Target: conserved oligomeric Golgi complex subunit 5, from Heligmosomoides polygyrus.

Target sequence: LADYIIQLFLLNATLLRPLTDAIRRQLRADFNSLLDAVDTKLSPSEKYQDRDKLLSVFSIGQEGSTDVHDAQLPAWVYVHILIADSPSSLVSPNASVEWTVEQYVKWCCEHSDLEIISFLSGLMTSYTTSVINRHETQYVPHYPTIMELVKKATAGSTT

Starting minibinder sequence: MSKEEIEKKIKKIVRDFFLTLREAYANEDLGINLSEKIVKVVDLVAKVEETGSEEGLDELREKVKKFKKKVEKKLR

Predicted structure:
Amino acid sequence: LADYIIQLFLLNATLLRPLTDAIRRQLRADFNSLLDAVDTKLSPSEKYQDRDKLLSVFSIGQEGSTDVHDAQLPAWVYVHILIADSPSSLVSPNASVEWTVEQYVKWCCEHSDLEIISFLSGLMTSYTTSVINRHETQYVPHYPTIMELVKKATAGSTT
Amino acid sequence: MSKEEIEKKIKKIVRDFFLTLREAYANEDLGINLSEKIVKVVDLVAKVEETGSEEGLDELREKVKKFKKKVEKKLR
């Protein structure tokens, strides 16, 4: 149950757009309160054990905090926050399939980390194709990082 | 009520809570102590998980319902 609650916070929070500095600060503070409450009142999370890494999620995309190569959290966490910190030309995952945030979050809760990142891989393929088809010269700033995360997370699904 | 059924109901209520919390964050200064609401909801979840009581589940449900109404009022 602790894993579910922490996952719900992450899913809902990393789909917020736009991410202002004020919102990021509030998210970090409130997430810390959530983590404390879960640790003291429920069974500790087995999946989400690194508090510093968890709290650092809401700093991603800001200067001096871009270490996503250490995939201690599921890749979809990082991809979600990087999309949220990107220009609107890269649409949110729920919008890409015309779902509400509620529908998308529920779907994520019912699927594995691999299934979620596979969905996001398809979203990025569609984005890449649209950029090429419009003959645009630039991808969103986070594009290389997002693609690296997707590639790394999906590489283990093939032999 | 079985443990599986209780957990399923907790999860549904908690999904509503965090969705509402997200809406609160999107509209910055609502004058609501969100961390206090988070801690209270976790308290109630722990109570329901330990006791398995319908009374605790109703209390959790009402807390989230009140929070949702409070956020909706502030957004309007």
């Amino acid at each position: 149950l602790a894993d579910y609650i922490i996952q719900l916070f992450l899913l809902n929070a990393t789909l917020l757009r736009p991410l202002t500095d004020a919102i990021r600060r509030q998210l970090r503070a409130d997430f810390n309160s959530l983590l404390d409450a879960v640790d003291t009142k429920l069974s500790p999370s087995e999946k989400y054990q690194d508090r510093d890494k968890l709290l650092s999620v809401f700093s991603i995309g800001q200067e001096g905090s871009t270490d996503v190569h250490d995939a201690q959290l599921p890749a979809w966490v990082y991809v979600h926050i990087l999309i949220a910190d990107s220009p609107s030309s890269l649409v949110s995952p729920n919008a890409s399939v015309e779902w509400t945030v509620e529908q998308y979050v529920k779907w994520c809760c019912e699927h594995s980390d691999l299934e979620i990142i596979s969905f996001l891989s398809g979203l990025m393929t569609s984005y890449t194709t649209s950029v090429i088809n419009r003959h645009e010269t630039q991808y969103v700033p986070h594009y290389p990082t997002i693609m690296e995360l997707v590639k790394k997370a999906t590489a283990g699904s093939t032999t | 009520m079985s443990k599986e059924e209780i957990e399923k109901k907790i999860k549904k209520i908690v999904r509503d809570f965090f969705l509402t919390l997200r809406e609160a964050y999107a509209n910055e200064d609502l004058g609501i102590n969100l961390s206090e609401k988070i801690v209270k909801v976790v308290d109630l979840v722990a109570k329901v998980e330990e006791t398995g009581s319908e009374e605790g589940l109703d209390e959790l449900r009402e807390k989230v319902k009140k929070f949702k109404k409070k956020v909706e009022k502030k957004l309007r």

All structures and binding outcomes described here were computed, not measured.

## Candidate 1

The first substitution was E to N at position 28, in a binder loop, where the glutamate hydrogen-bonded to target T20 and lay against I23. The variant was predicted to keep the affinity of the starting design, which remained the running best. Asparagine made no lasting contact with the target, suggesting that the glutamate's contacts contributed little.

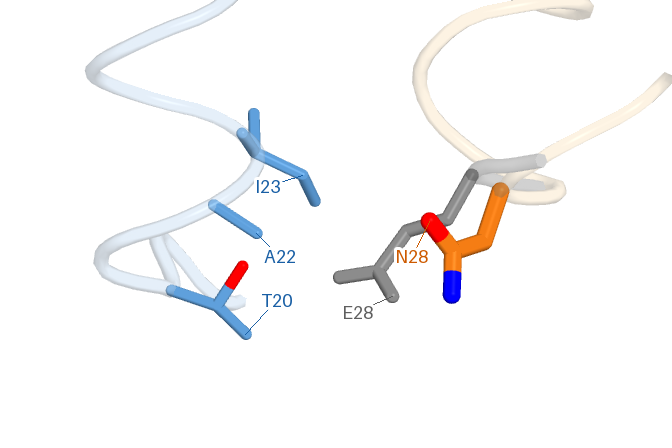
E to N at position 28, with the old side chain in gray, the new one in orange, and target T20, A22 and I23 in blue. The close-ups each come from a single predicted structure, whose polar contacts are dashed; the discussion ignores those that don't recur across predictions.

## Candidate 2

E to A at position 28 cut the same loop residue, beside target T20 and I23, down to a methyl group. Placed in the running best, it left predicted binding where it was and was not kept. Alanine also failed to engage the target, another sign that these contacts were dispensable.

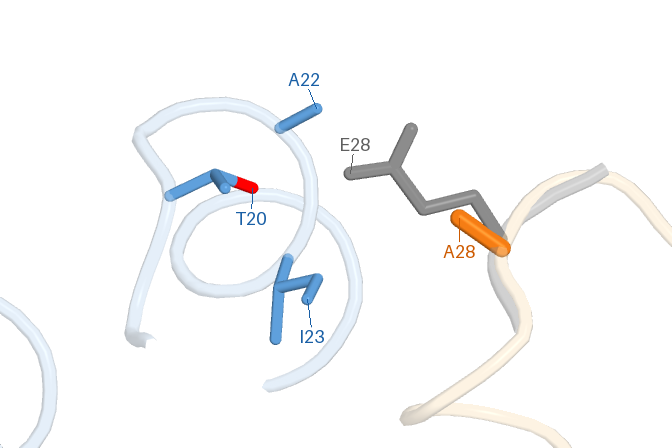
E to A at position 28, with target T20, A22 and I23.

## Candidate 3

Y to D at position 25 replaced a helix 1 tyrosine that sat among target F9, L16, Q26, L27 and D30 and hydrogen-bonded to D30. The substitution had no clear effect on modelled binding and was set aside. Aspartate still touched target Q26 and L27 but brought a like charge near D30. New contacts from binder A26, E28 and L34 to target L16, A22 and Q26, respectively, may have offset the missing ring.

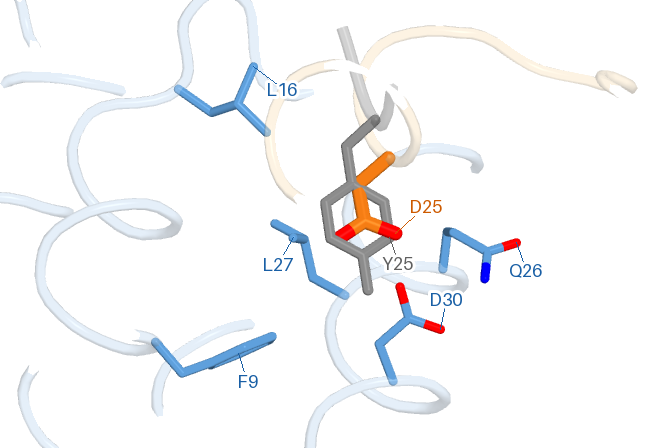
Y to D at position 25, with target F9, L16, Q26, L27 and D30.

## Candidate 4

I to V at position 10 shortened a helix 1 side chain that rested on target L1. With this change, the binder was expected to bind about equally well, and isoleucine stayed. Valine only grazed L1, so close packing at this spot was probably of minor importance.

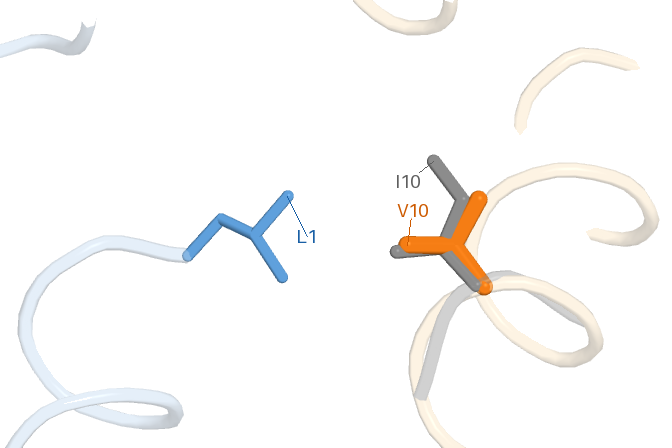
I to V at position 10, with target L1.

## Candidate 5

E to Q at position 28 removed the charge but preserved the length of the loop residue that met target T20 and I23. The variant was predicted to match the affinity of the running best and was not adopted. Glutamine reached I23 without the hydrogen bond to T20. Since asparagine and alanine had fared similarly, touching I23 appeared to add little.

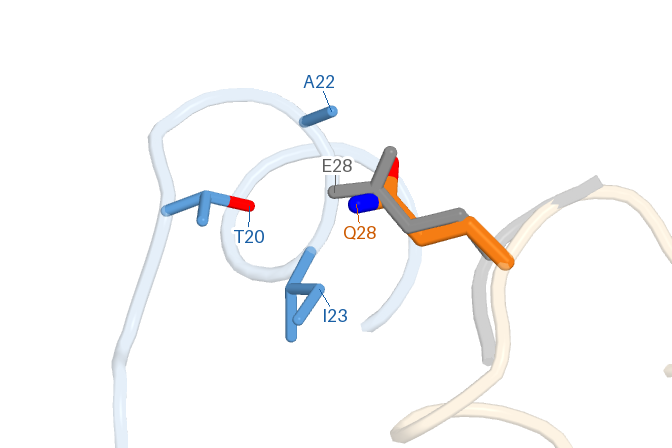
E to Q at position 28, with target T20, A22 and I23.

## Candidate 6

R to K at position 22 changed a helix 1 arginine that hydrogen-bonded to the backbone of target N12 and L15 and leaned on N12, L16 and V101. In the running best, it left computed binding essentially unchanged, so arginine stayed. Lysine lost the hydrogen bonds but touched all the same residues, and its long, positively charged side chain may have been an adequate stand-in.

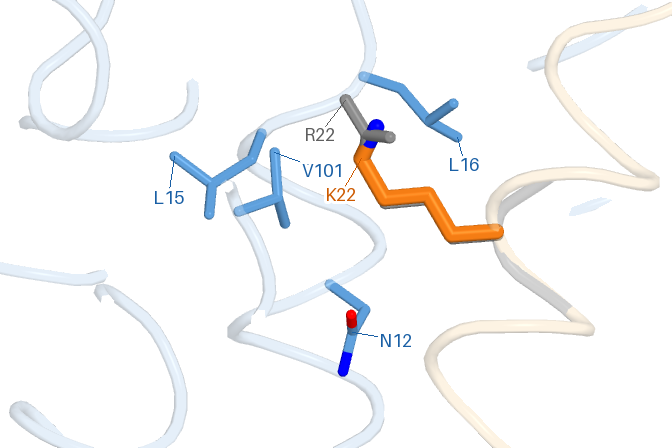
R to K at position 22, with target N12, L15, L16 and V101.

## Candidate 7

L to Y at position 19 put an aromatic ring on helix 1 where leucine had met target E102. This had no appreciable effect on predicted binding and was not kept. Tyrosine reached target V101 as well as E102, but covering more of this surface apparently brought no net benefit.

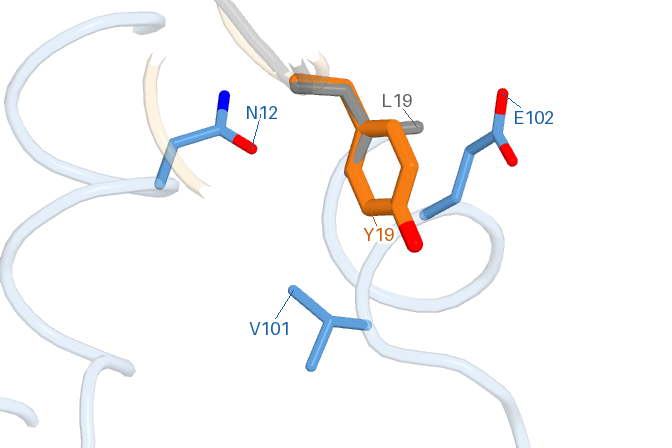
L to Y at position 19, with target N12, V101 and E102.

## Candidate 8

L to N at position 19 exchanged the same leucine, next to target E102, for a small polar amide. With this substitution, the binder was predicted to bind the target better, and the candidate became the running best.

Asparagine stayed against E102, while binder R22 traded its hydrogen bonds to the backbone of target N12 and L15 for one to the N12 side chain. A compact polar residue may have suited the charged glutamate better than leucine or bulky tyrosine did, or it may have let R22 settle more favorably.

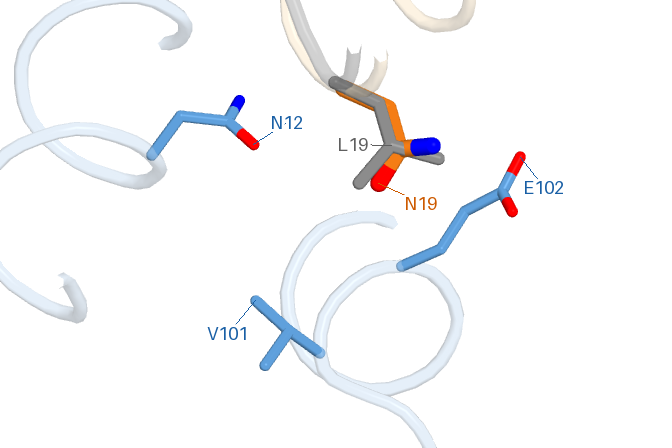
L to N at position 19, with target N12, V101 and E102.

## Candidate 9

N to L at position 33, made in the binder now carrying N19, altered a loop residue that had no persistent contact with the target. The variant was expected to retain the affinity of the running best and was set aside. Leucine did not engage the target either, probably leaving its hydrophobic surface with nothing to bury against.

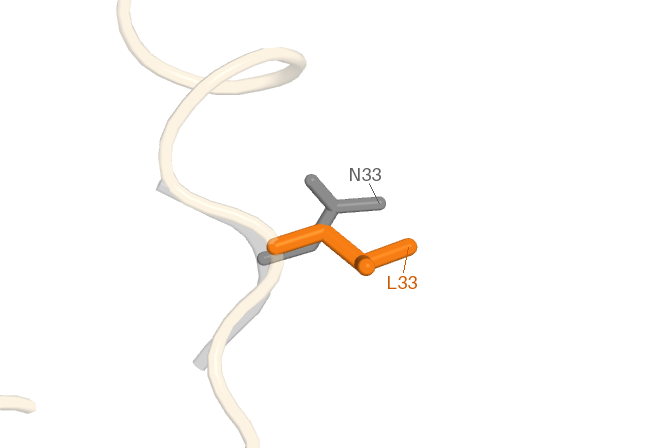
N to L at position 33, with no target residue near enough to be drawn.

## Candidate 10

L to Y at position 34 enlarged a residue on the binder's helix 2 that only brushed target Q26 and D30. Added to the running best, it left modelled binding about the same and was not kept. Tyrosine remained just as peripheral. Binder S35 gained a hydrogen bond to target D30 while binder L21 lost touch with target F9, changes that may have cancelled out.

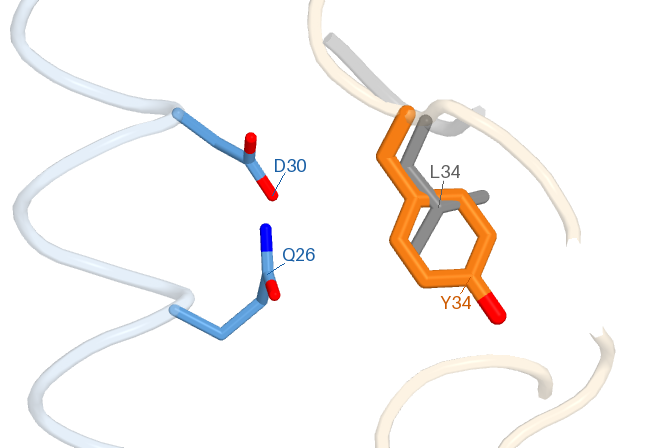
L to Y at position 34, with target Q26 and D30.

## Candidate 11

E to K at position 50 reversed the charge of a helix 2 residue with no stable target contact. The reversal had no evident effect on predicted binding, and glutamate stayed. Lysine also found no partner, so the position was probably too far from the target for its charge to matter.

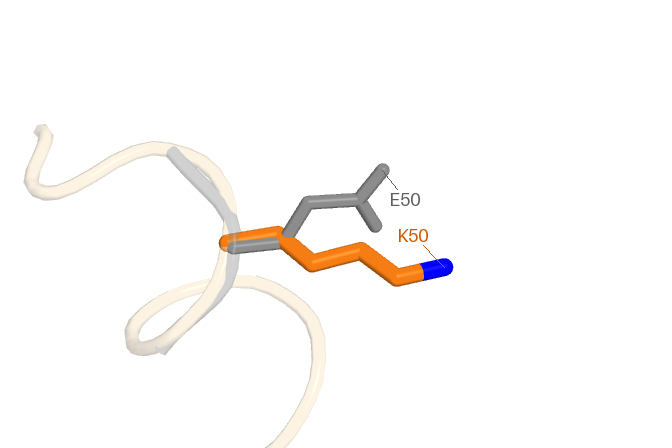
E to K at position 50, with no target residue near enough to be drawn.

## Candidate 12

V to A at position 45 trimmed a helix 2 side chain that lay against target L1. Once it was made, the binder was predicted to bind better, and this candidate, carrying both N19 and A45, became the running best.

Alanine hardly reached L1. Elsewhere, binder E7 gained a hydrogen bond to the backbone of target L1 and binder A46 met target L42, while binder K11 and V14 lost contact with target L1 and L8, respectively. Removing the branched side chain may have let the helices seat differently on the target. Alanine also favors helices more than valine does, which could have contributed.

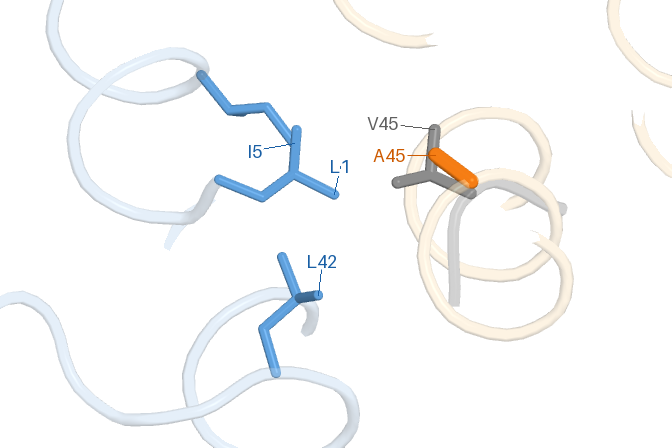
V to A at position 45, with target L1, I5 and L42.

## Candidate 13

E to K at position 50 was tried again, now alongside A45, with the glutamate still making no lasting target contact. The variant was predicted to keep the affinity of the running best and was not adopted. Lysine skimmed target K41, a like charge unlikely to offer any attraction. Binder V14 regained its contact with target L8, to no apparent advantage.

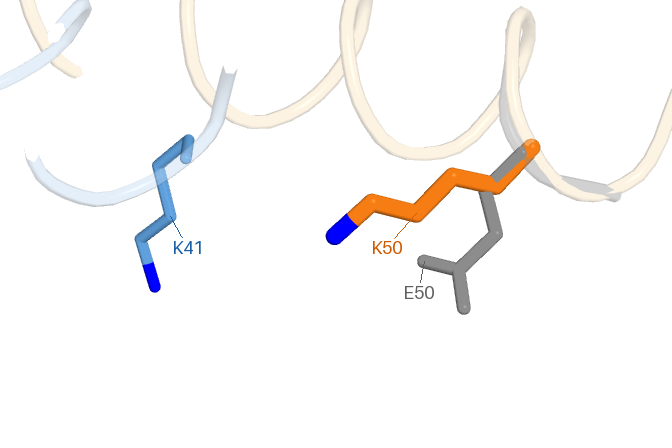
E to K at position 50, with target K41.

## Candidate 14

E to D at position 49 shortened an acidic helix 2 residue that touched target L1. Placed in the running best, it left computed binding where it was, and glutamate stayed. Aspartate preserved both the charge and the L1 contact, which likely made the two interchangeable. Binder V14 again met target L8.

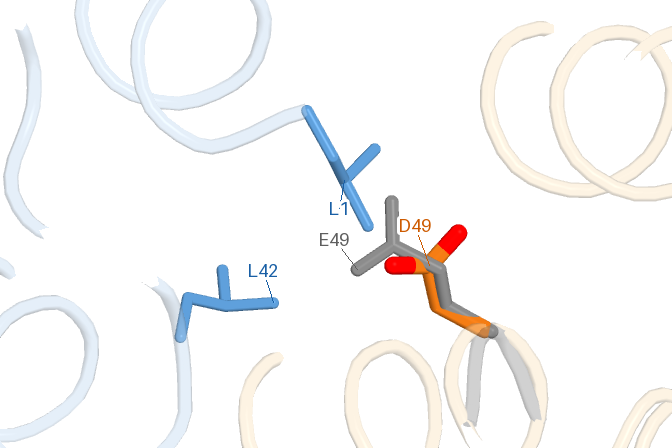
E to D at position 49, with target L1 and L42.

## Candidate 15

R to Q at position 15 neutralized a helix 1 arginine that hydrogen-bonded to target Y4 and lay along L8 and the similarly charged K106. The substitution made no real difference to predicted binding and was set aside. Glutamine still touched L8 and K106, and binder V14 returned to L8. Relief from charge repulsion may have balanced the lost hydrogen bond to Y4.

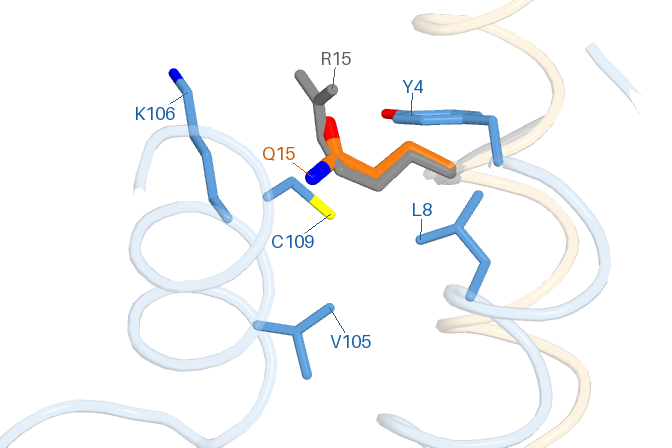
R to Q at position 15, with target Y4, L8, V105, K106 and C109.

## Candidate 16

R to L at position 15 put a hydrophobic side chain in place of the same arginine, beside target Y4, L8 and K106. The resulting binder was expected to bind equally well, and arginine stayed. Leucine touched only L8. The backbone of binder K11 gained a hydrogen bond to target Y4, while binder E7 lost its bond to target L1. As with glutamine, losing both favorable contacts and a repulsion may have evened out.

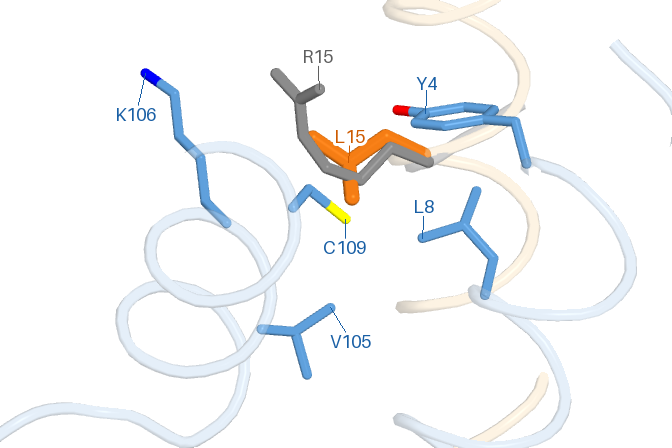
R to L at position 15, with target Y4, L8, V105, K106 and C109.

## Candidate 17

F to S at position 18 removed a helix 1 ring from the hydrophobic patch formed by target I5, L8, F9 and L34. The variant was predicted to hold roughly the affinity of the running best and was not kept. Serine touched target L8 and hydrogen-bonded to its backbone and to N12. Those bonds may have compensated, though the contacts did not fully explain why losing so much packing was tolerated.

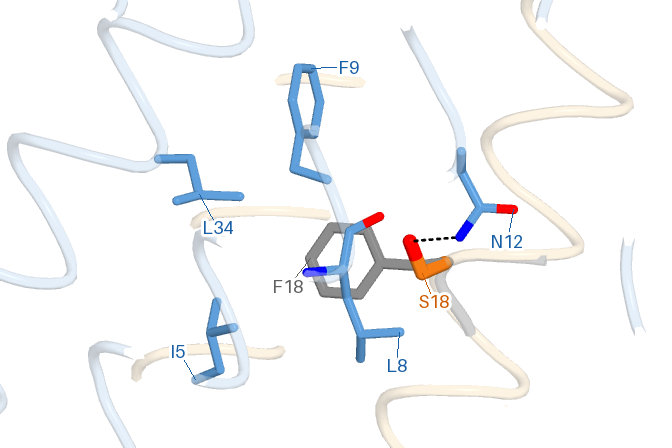
F to S at position 18, with target I5, L8, F9, N12 and L34.

## Candidate 18

K to V at position 11 replaced a helix 1 lysine that rested against target Y4. In the running best, it did not noticeably shift modelled binding, so lysine stayed. Valine kept the Y4 contact, suggesting that it needed no charge. Binder E7 settled against target L1 and Y4, while binder R15 lost its hydrogen bond to Y4.

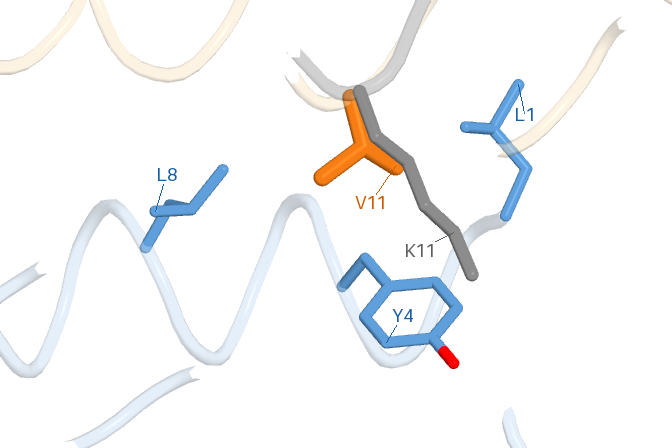
K to V at position 11, with target L1, Y4 and L8.

## Candidate 19

R to K at position 15 preserved the positive charge of the arginine that bonded to target Y4 and touched L8 and K106. It had no clear effect on predicted binding and was not adopted. Lysine contacted only L8, and the backbone of binder K11 hydrogen-bonded to Y4. Its charge was no longer close to K106, so the trade-off inferred for glutamine and leucine may have applied here too.

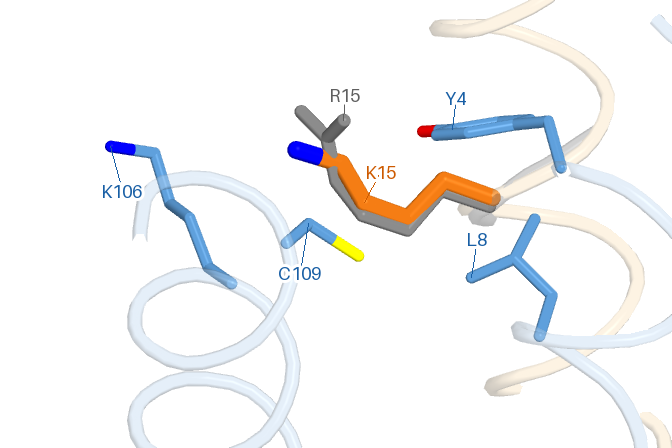
R to K at position 15, with target Y4, L8, K106 and C109.

## The overall best design

Candidate 12 was the best overall, combining L to N at position 19 with V to A at position 45. It was predicted to bind better than the starting design, and its interface was modelled with confidence.

Final sequence: MSKEEIEKKIKKIVRDFFNTLREAYANEDLGINLSEKIVKVVDLAAKVEETGSEEGLDELREKVKKFKKKVEKKLR

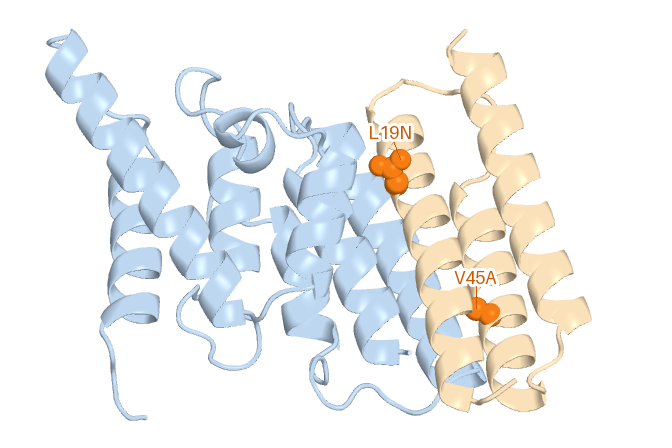
The final complex, with the target in pale blue, the binder in pale orange and the side chains that differ from the start as orange spheres.

## What the predictions favored

Helix 1 carried much of the modelled interface. Binder F18, L21 and Y25 covered a hydrophobic surface around target F9, while binder E7, R15, R22 and Y25 hydrogen-bonded to target L1, Y4, N12 and D30, respectively. On helix 2, nonpolar I38, V39, V42 and A46 lined the target from D30 to L42, and binder D43 formed a salt bridge with target K41. Those helix 2 positions were never varied, nor were 7 and 21, so their requirements remained untested.

The predictions favored a small polar side chain at binder position 19, beside target E102, and a small, helix-friendly one at position 45, near target L1. Leucine or tyrosine at 19 and valine at 45 were the choices to avoid by comparison. Other binder positions were permissive when changed singly: 22 accepted either long basic residue, 15 accepted varied side chains that all touched target L8, and even the rings at 18 and 25 could give way to small polar residues. No substitution was predicted to clearly weaken binding, but the predictions offered no reason to rework loop positions 28 and 33, add bulk at 34 or reverse the charge at 50.